Student: What is the starting design, and how does it sit? The target is a MADF domain-containing protein from Ecdysozoa, possibly just one domain of it, and the design is a 74-residue minibinder.

Target: MEEMQQHNMSWIEVQFLKKAVDILCQCRQTLMCTYVFAYYLKKNNQSLIFEENQKDLETATETLSEYLERDITSENLADIKQKVQDKYRYCEKRRKALLDHVHEGYEKDWWEYTIN

Starting binder: QESRKQRKLKKLIKAQLKYVKVSKSSDDDDDDDAEINAKFEELVDILSSPDFDDDEDDAEKVLSLALKLLLKMS

Predicted structure:
Amino acid sequence: MEEMQQHNMSWIEVQFLKKAVDILCQCRQTLMCTYVFAYYLKKNNQSLIFEENQKDLETATETLSEYLERDITSENLADIKQKVQDKYRYCEKRRKALLDHVHEGYEKDWWEYTIN
Amino acid sequence: QESRKQRKLKKLIKAQLKYVKVSKSSDDDDDDDAEINAKFEELVDILSSPDFDDDEDDAEKVLSLALKLLLKMS
Repeated sequence: MEEMQQHNMSWIEVQFLKKAVDILCQCRQTLMCTYVFAYYLKKNNQSLIFEENQKDLETATETLSEYLERDITSENLADIKQKVQDKYRYCEKRRKALLDHVHEGYEKDWWEYTIN
Repeated sequence: QESRKQRKLKKLIKAQLKYVKVSKSSDDDDDDDAEINAKFEELVDILSSPDFDDDEDDAEKVLSLALKLLLKMS
């Protein structure tokens, strides 16, 4: 992707890619931890809500990854930038919401585990 | 049935490990990020180890570590 950048793109105009990669990595790190957490979680109303929100972040993360794989030209830069920025902002919001749900459930003792 | 979940978990983790190693180039100034990354690497090492099995001690260790990480990221 970065090796295929056009000569006429400014370095400032591609800074959104650096931010997007950073957010993508943070989301994947968070999701990895949630897979371990969810694996040991007993099913209840809160765990079902958690898993739906987890799937939402997974989908958003995969969409962001796909946008970052596209070839960028001077003709499509504005469109790709808009899509990438909207998506990584969505990823940030959904990551925070997912983490807040874990924290709230921890404080309120909602999570039940399969481990004795 | 739990064996299917465990294989799915290990397969998913293995697929993500490449992205984690590529993304460690941050020279950011946040000490909390460094602690999170170090604990995350510990979790990955345990799950990737051939010695890891699904007994109660290993399960409690990885669950506790994953939960602590999620709370720290919050």

Tutor: The structures and binding effects here are computed estimates, still to be confirmed by experiment. The binder has three helices. The first lies along the target's Arg28, Met32, Tyr35 and Tyr39. The second sets Phe40 against target Gln29, Met32 and Cys33. The third runs from target Tyr40 and Ile115 across Phe37 to Leu99.

Student: What happens in the first round, when the binder gets the mutations L12K, F52Y, L63Y and S74V?

Tutor: Computed binding goes down. Binder Tyr52 gains a hydrogen bond to target Tyr40, but Tyr63 loses the leucine's contact with target Ile115, perhaps fitting less well. With simultaneous mutations, the cause is uncertain.

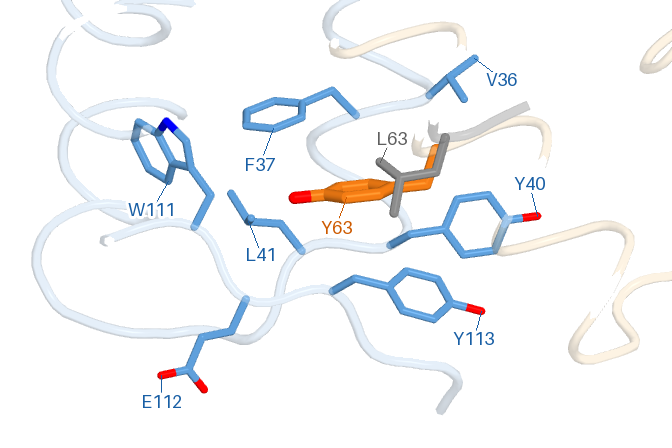
L63Y is shown near target Phe37, Tyr40 and Tyr113, with the old side chain gray, the new one orange and target residues blue. These views use one predicted model apiece and draw its polar contacts as dashes; some don't hold up in repeat predictions, and the text doesn't count them.

Student: What about L12F, F52Y, L63F and L70F?

Tutor: Computed binding drops sharply. Binder Phe70 keeps the leucine's partners and reaches target Phe50 and His103, but other third-helix contacts with target Phe37, Tyr40 and Ile115 disappear. The larger rings may prop the helix away.

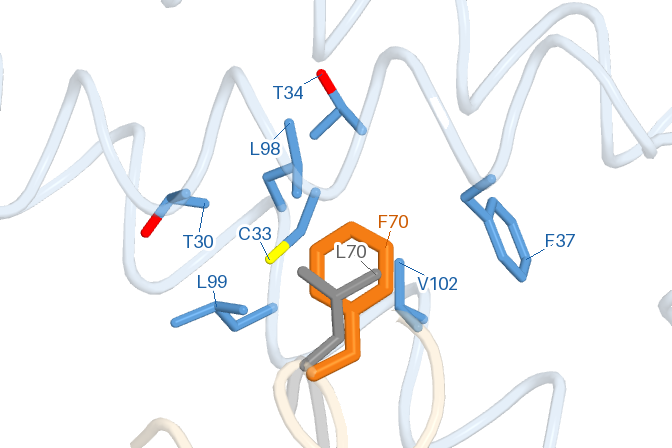
L70F is shown with target Cys33, Thr34, Phe37, Leu99 and Val102.

Student: And E2K, K5R and L43N?

Tutor: Computed binding again goes far down, although binder Arg5 adds a hydrogen bond to target Tyr39. Leu43 only grazes the target, so the contacts explain little. Polar asparagine there might weaken the binder's own core.

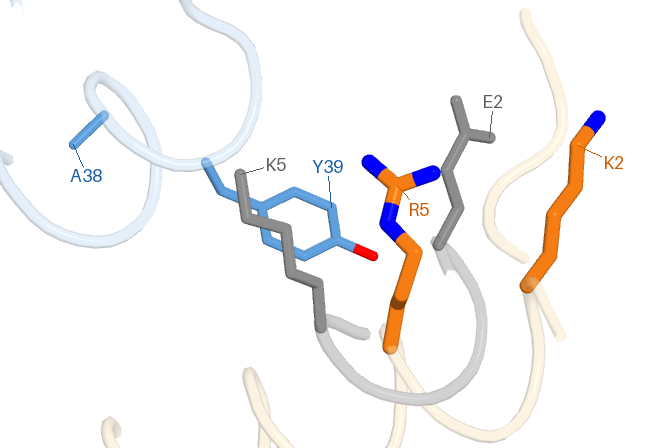
K5R and E2K are shown beside target Ala38 and Tyr39.

Student: How do F40S, A66M and L71M fare?

Tutor: They bring a large fall in computed binding. Binder Ser40 hydrogen-bonds to target Gln29 but leaves Met32 and Cys33, which the ring covered. Met66 reaches more of the target while neighboring contacts vanish, suggesting crowding.

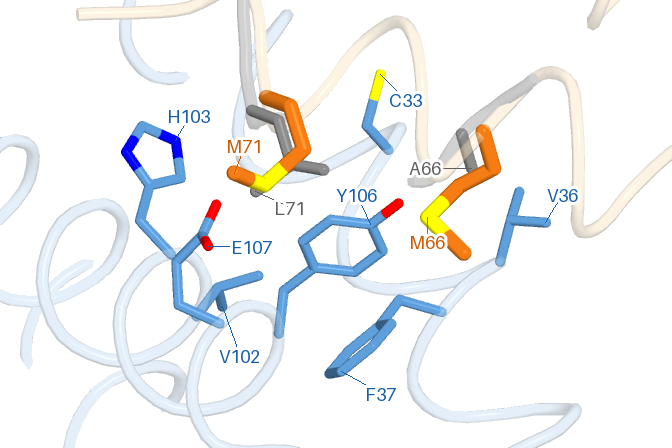
A66M and L71M are shown with target Cys33, Val36, Phe37, His103 and Tyr106.

Student: What do I13E, A59V and V62L do?

Tutor: They lower computed binding. Binder Ile13 rests on target Met32, whereas glutamate finds no steady partner, plausibly because a charge suits that greasy surface poorly. Binder Asp54 also loses its hydrogen bonds to target Tyr39 and Tyr40.

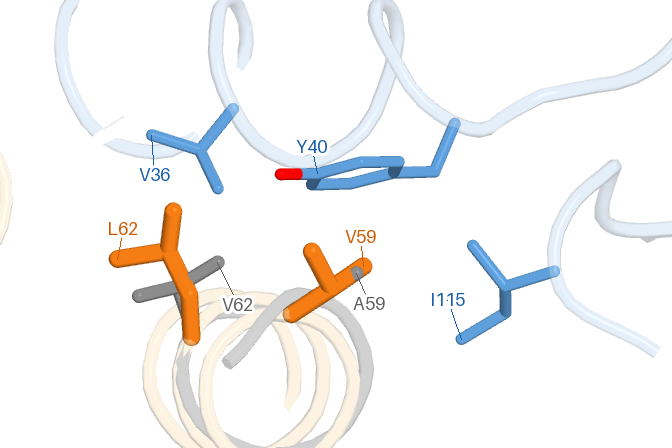
A59V and V62L are shown with target Val36, Tyr40 and Ile115.

Student: Next come A59L, A66L, L67K and L69F.

Tutor: Computed binding plunges, and the binder has no reliable placement. New contacts are therefore unknown, but added bulk and a charge on the face meeting target Val36 and Phe37 could disrupt the fit.

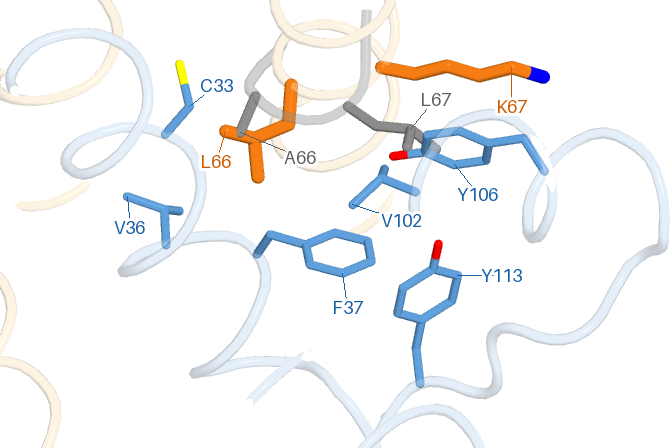
A66L and L67K are shown with target Val36, Phe37 and Tyr106.

Student: What about K5R, L12K, A15R and L67I?

Tutor: Computed binding goes up, and this becomes the parent sequence for further rounds. Binder Arg5 forms a salt bridge with target Glu51 and hydrogen-bonds to the backbone of target Ala38 and Leu41. Lys12 stays on target Tyr35 and pairs with Glu58. Ile67 adds target Tyr113 to Phe37 and Tyr106, while Arg15 has no steady partner.

Student: So is it the salt bridges?

Tutor: They may help, but K5R and L12K each appeared in an earlier unfavorable set, without those bridges. No single mutation earns the credit.

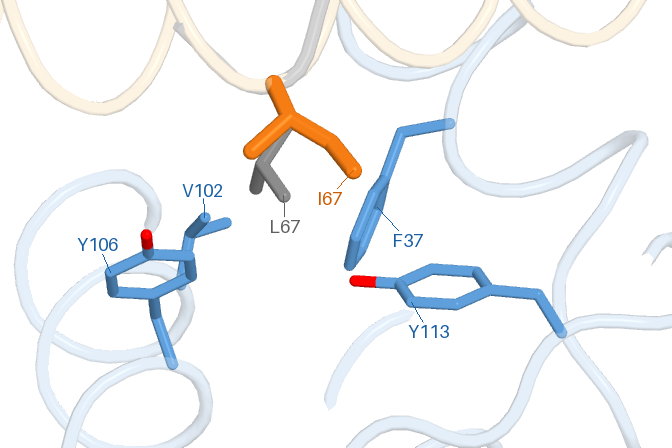
L67I is shown with target Phe37, Tyr106 and Tyr113.

Student: From that parent sequence, what do K10R, K12L, F40R and L47I do?

Tutor: Computed binding declines. Binder Leu12 cannot form the bridge to target Glu58, though Arg15 takes it up. Arg40 keeps only target Gln29, giving up the nonpolar contact with Met32 and Cys33.

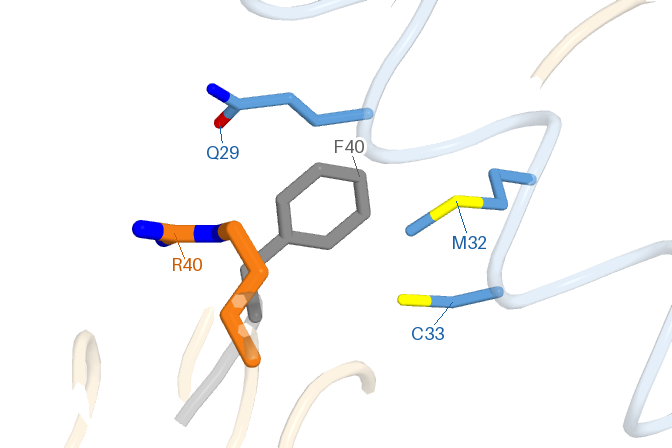
F40R is shown with target Gln29, Met32 and Cys33.

Student: And K10E, L47N and E60D?

Tutor: Down goes computed binding, by a lot. Binder Glu10 leaves target Tyr39, and Asn47 largely gives up the leucine's hold on target Met32 and Val36, probably being too polar for them. The bridge to target Glu51 also breaks.

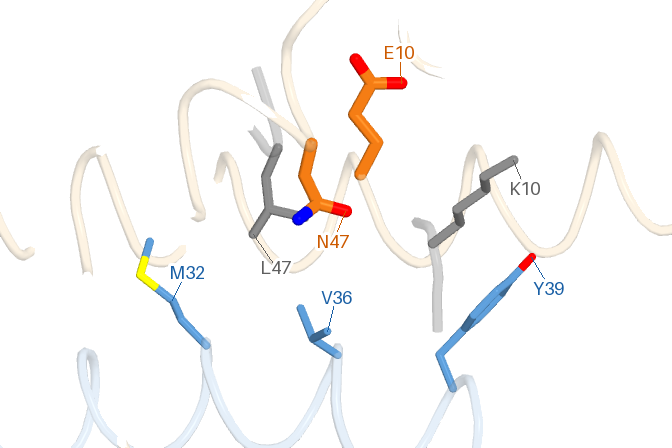
L47N and K10E are shown with target Met32, Val36 and Tyr39.

Student: What follows from L9P, K12A and L69P?

Tutor: A steep drop in computed binding. Binder Pro9 loses target Ala38, and Ala12 loses the Glu58 bridge. Proline cannot donate a backbone hydrogen bond, so it may distort both mutated helices.

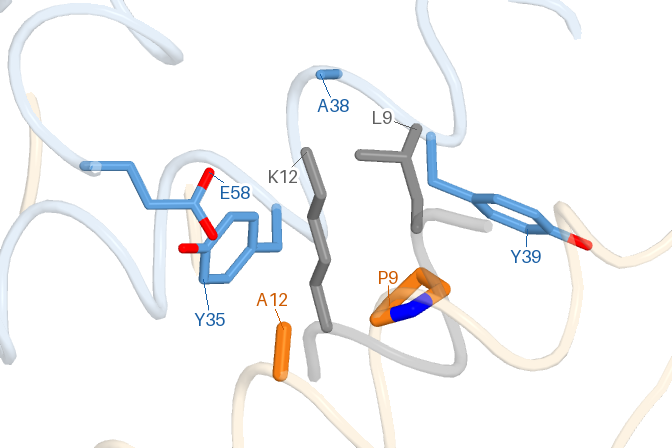
L9P and K12A are shown with target Tyr35, Ala38, Tyr39 and Glu58.

Student: How about L47F, E60L, I67P and L69R?

Tutor: Computed binding goes down heavily, and the binder shifts position. Its Pro67 loses target Tyr106 and Tyr113, and Arg69 leaves target Cys33. A kinked third helix could explain the move.

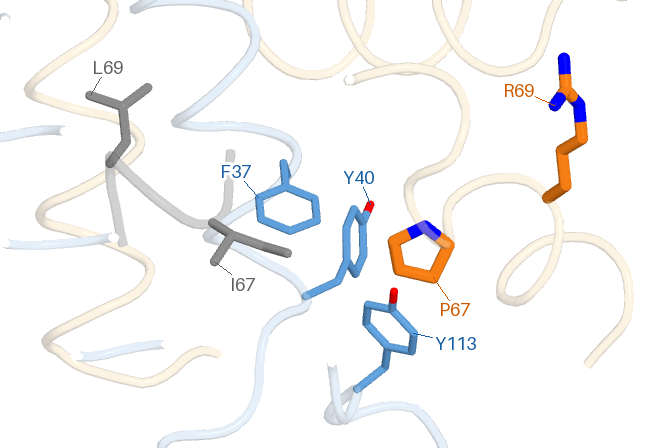
I67P and L69R are shown near target Phe37, Tyr40 and Tyr113, with the old binder laid onto the new pose.

Student: What about F40L, A59G, E60K and L71K?

Tutor: Computed binding holds about level, so the parent sequence stays. Binder Leu40 keeps only target Gln29, but Val20 and Val44 now meet target Met32, and Lys60 settles against target Ile115 and Asn116. Gains may offset losses.

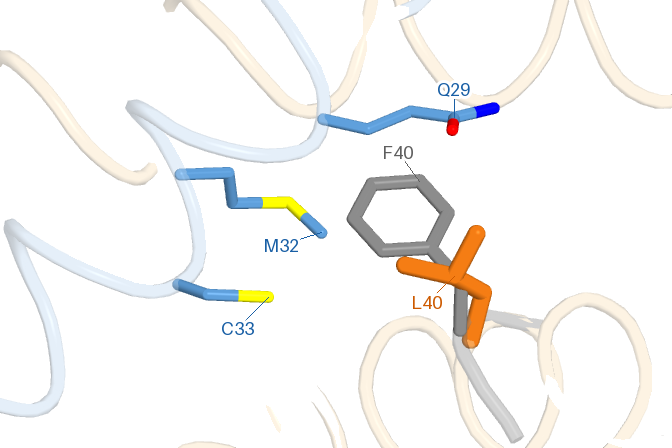
F40L is shown with target Gln29, Met32 and Cys33.

Student: And I13N, E56M and S74L?

Tutor: Computed binding weakens. Binder Asn13 keeps target Met32 but loses Tyr35 and Val36, and the Glu51 bridge goes too. Met56 reaches target Ile115 and Leu74 rests on target Leu99, apparently without compensating.

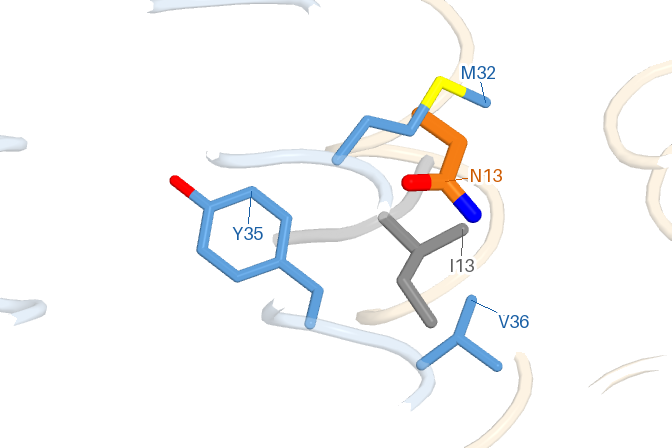
I13N is shown with target Met32, Tyr35 and Val36.

Student: What do A59D, L63N and L71A change?

Tutor: Computed binding is essentially unchanged, and they are not kept. Binder Asp59 hydrogen-bonds to target Tyr40, while Asn63 loses target Tyr113 and Ala71 loses target His103. This border seems to tolerate some smaller or polar residues.

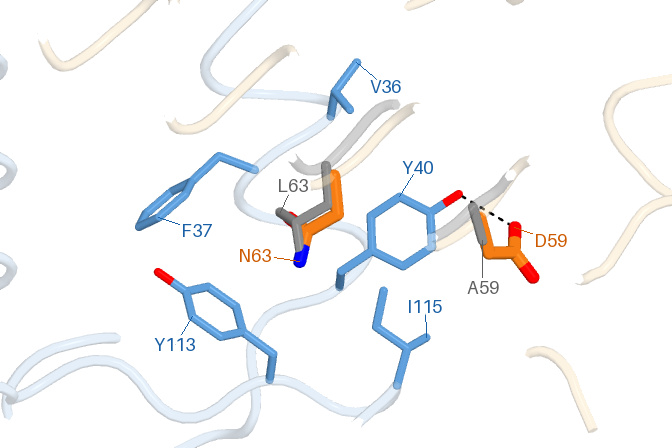
L63N and A59D are shown with target Tyr40, Tyr113 and Ile115.

Student: Next are Q6M, L9Y, Q16L and L47K.

Tutor: Computed binding goes down, even though binder Tyr9 gains hydrogen bonds to target Glu51 and Gln54 and Leu16 spreads onto target Arg28 and Leu31. Met6 loses the glutamine's bond to target Tyr39's backbone, and Lys47 brings a charge beside target Met32 and Val36. Either could be costly.

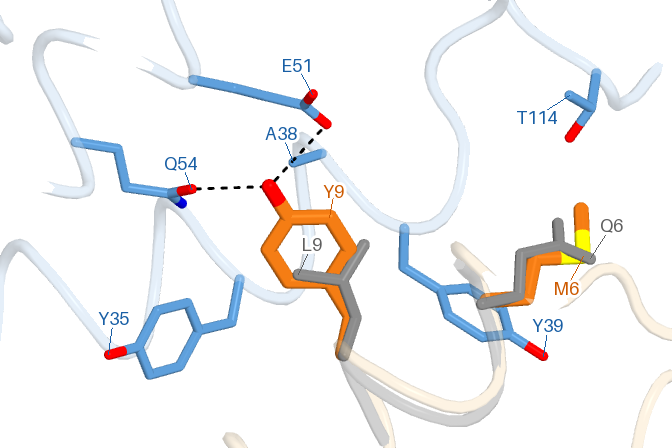
L9Y and Q6M are shown with target Tyr35, Tyr39, Glu51 and Gln54.

Student: How do F52W, A59G and V62L fare?

Tutor: Computed binding rises, making this the new parent sequence. Binder Phe52 only brushed target Tyr40, whereas tryptophan's broad ring lies against target Tyr39. Gly59 and Leu62 touch the target more lightly than their predecessors. Elsewhere, binder Gln16 hydrogen-bonds to target Arg28, and Leu43 meets target Cys33 and Val36. Trp52 is a plausible contributor, but it is never tested alone.

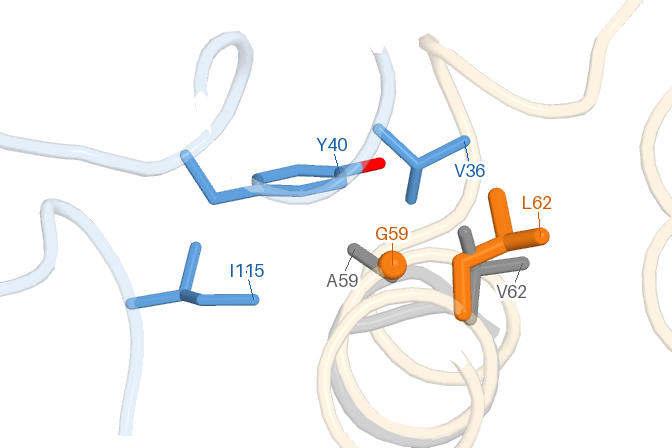
V62L and A59G are shown with target Val36, Tyr40 and Ile115.

Student: From there, what about Q6A, D53N, K68Q and S74Q?

Tutor: Computed binding falls. Binder Gln74 hydrogen-bonds to target Leu99's backbone and Asp100, but Ala6 and Asn53 largely let go of target Tyr39, and the Glu51 bridge breaks. Those losses may outweigh bonds at the binder's tail.

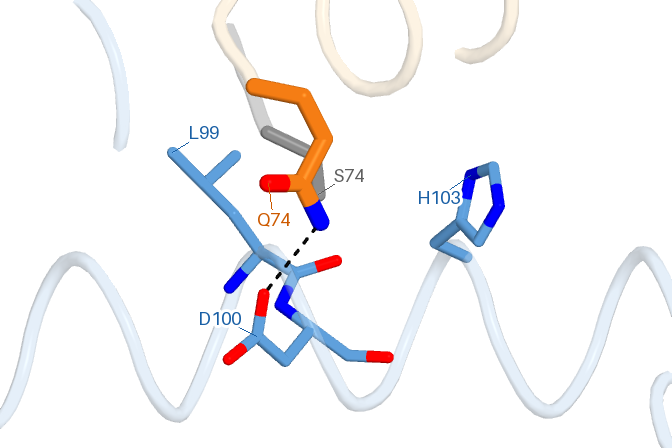
S74Q is shown with target Leu99, Asp100 and His103.

Student: And I13V, L17Y and K24Q?

Tutor: These send computed binding down. Binder Val13 and Tyr17 keep their partners, including target Met32, so local contacts do not explain it. Farther along, Arg5 and Gln6 lose their bonds to target Glu51 and Tyr39, hinting at a subtly reseated helix.

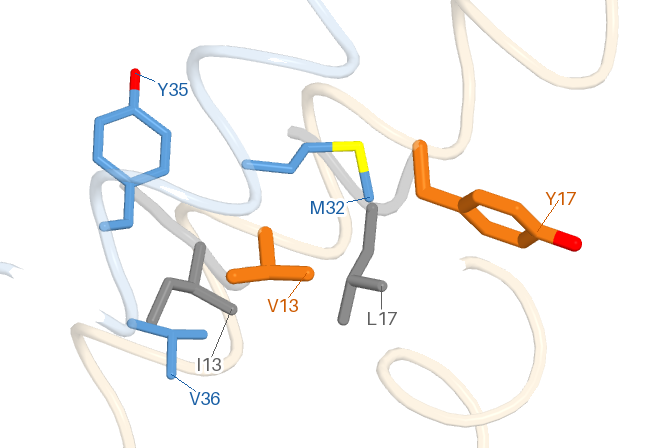
I13V and L17Y are shown with target Met32, Tyr35 and Val36.

Student: What happens with L47A, E60K, A66H and L70V?

Tutor: Computed binding ends up lower. Binder Ala47 hardly reaches target Met32, and Val70 trades target Cys33, Thr34 and Phe37 for His103 and Tyr106. His66 hydrogen-bonds to target Tyr106, but the shorter side chains probably fill the nonpolar surface less well.

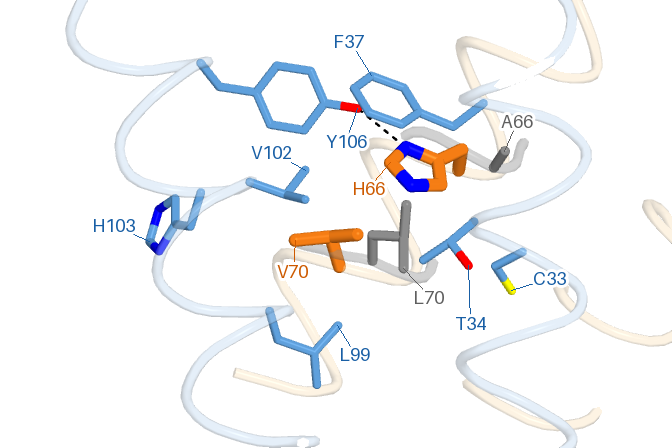
L70V and A66H are shown with target Cys33, Thr34, Phe37, Leu99 and Tyr106.

Student: Which design comes out best overall?

Tutor: The parent sequence carrying K5R, L12K, A15R, F52W, A59G, V62L and L67I. Its computed binding is far above the starting design's, and its interface is confidently predicted.

Final binder: QESRRQRKLKKKIKRQLKYVKVSKSSDDDDDDDAEINAKFEELVDILSSPDWDDDEDDGEKLLSLAIKLLLKMS

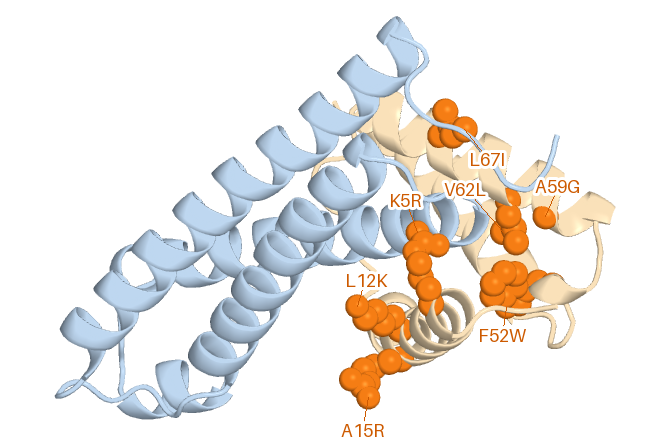
The whole final complex is shown with the target pale blue, the binder pale orange and side chains that differ from the start as orange spheres.

Student: So what does this target want from a binder?

Tutor: The predictions favor a well-fitted nonpolar center, though every lesson is inferred from grouped mutations. Binder Ile13, Phe40, Leu43 and Leu47 cover target Met32, Cys33, Tyr35 and Val36. Leu63, Ile67 and Leu70 surround target Phe37, with small Ala66 between them. Around the edge, the predictions favor positive Arg5 and Lys12 facing target Glu51 and Glu58, hydrogen-bonding Gln6 and Gln16 at target Tyr39 and Arg28, and aromatic Trp52 on target Tyr39. Binder positions 59 and 71 appear more tolerant.

They disfavor helix prolines, polar or charged residues at binder positions 13, 40 and 47, extra bulk at 63 and 66, and either enlarging or shortening Leu70. A new hydrogen bond seldom appears to make up for lost nonpolar packing.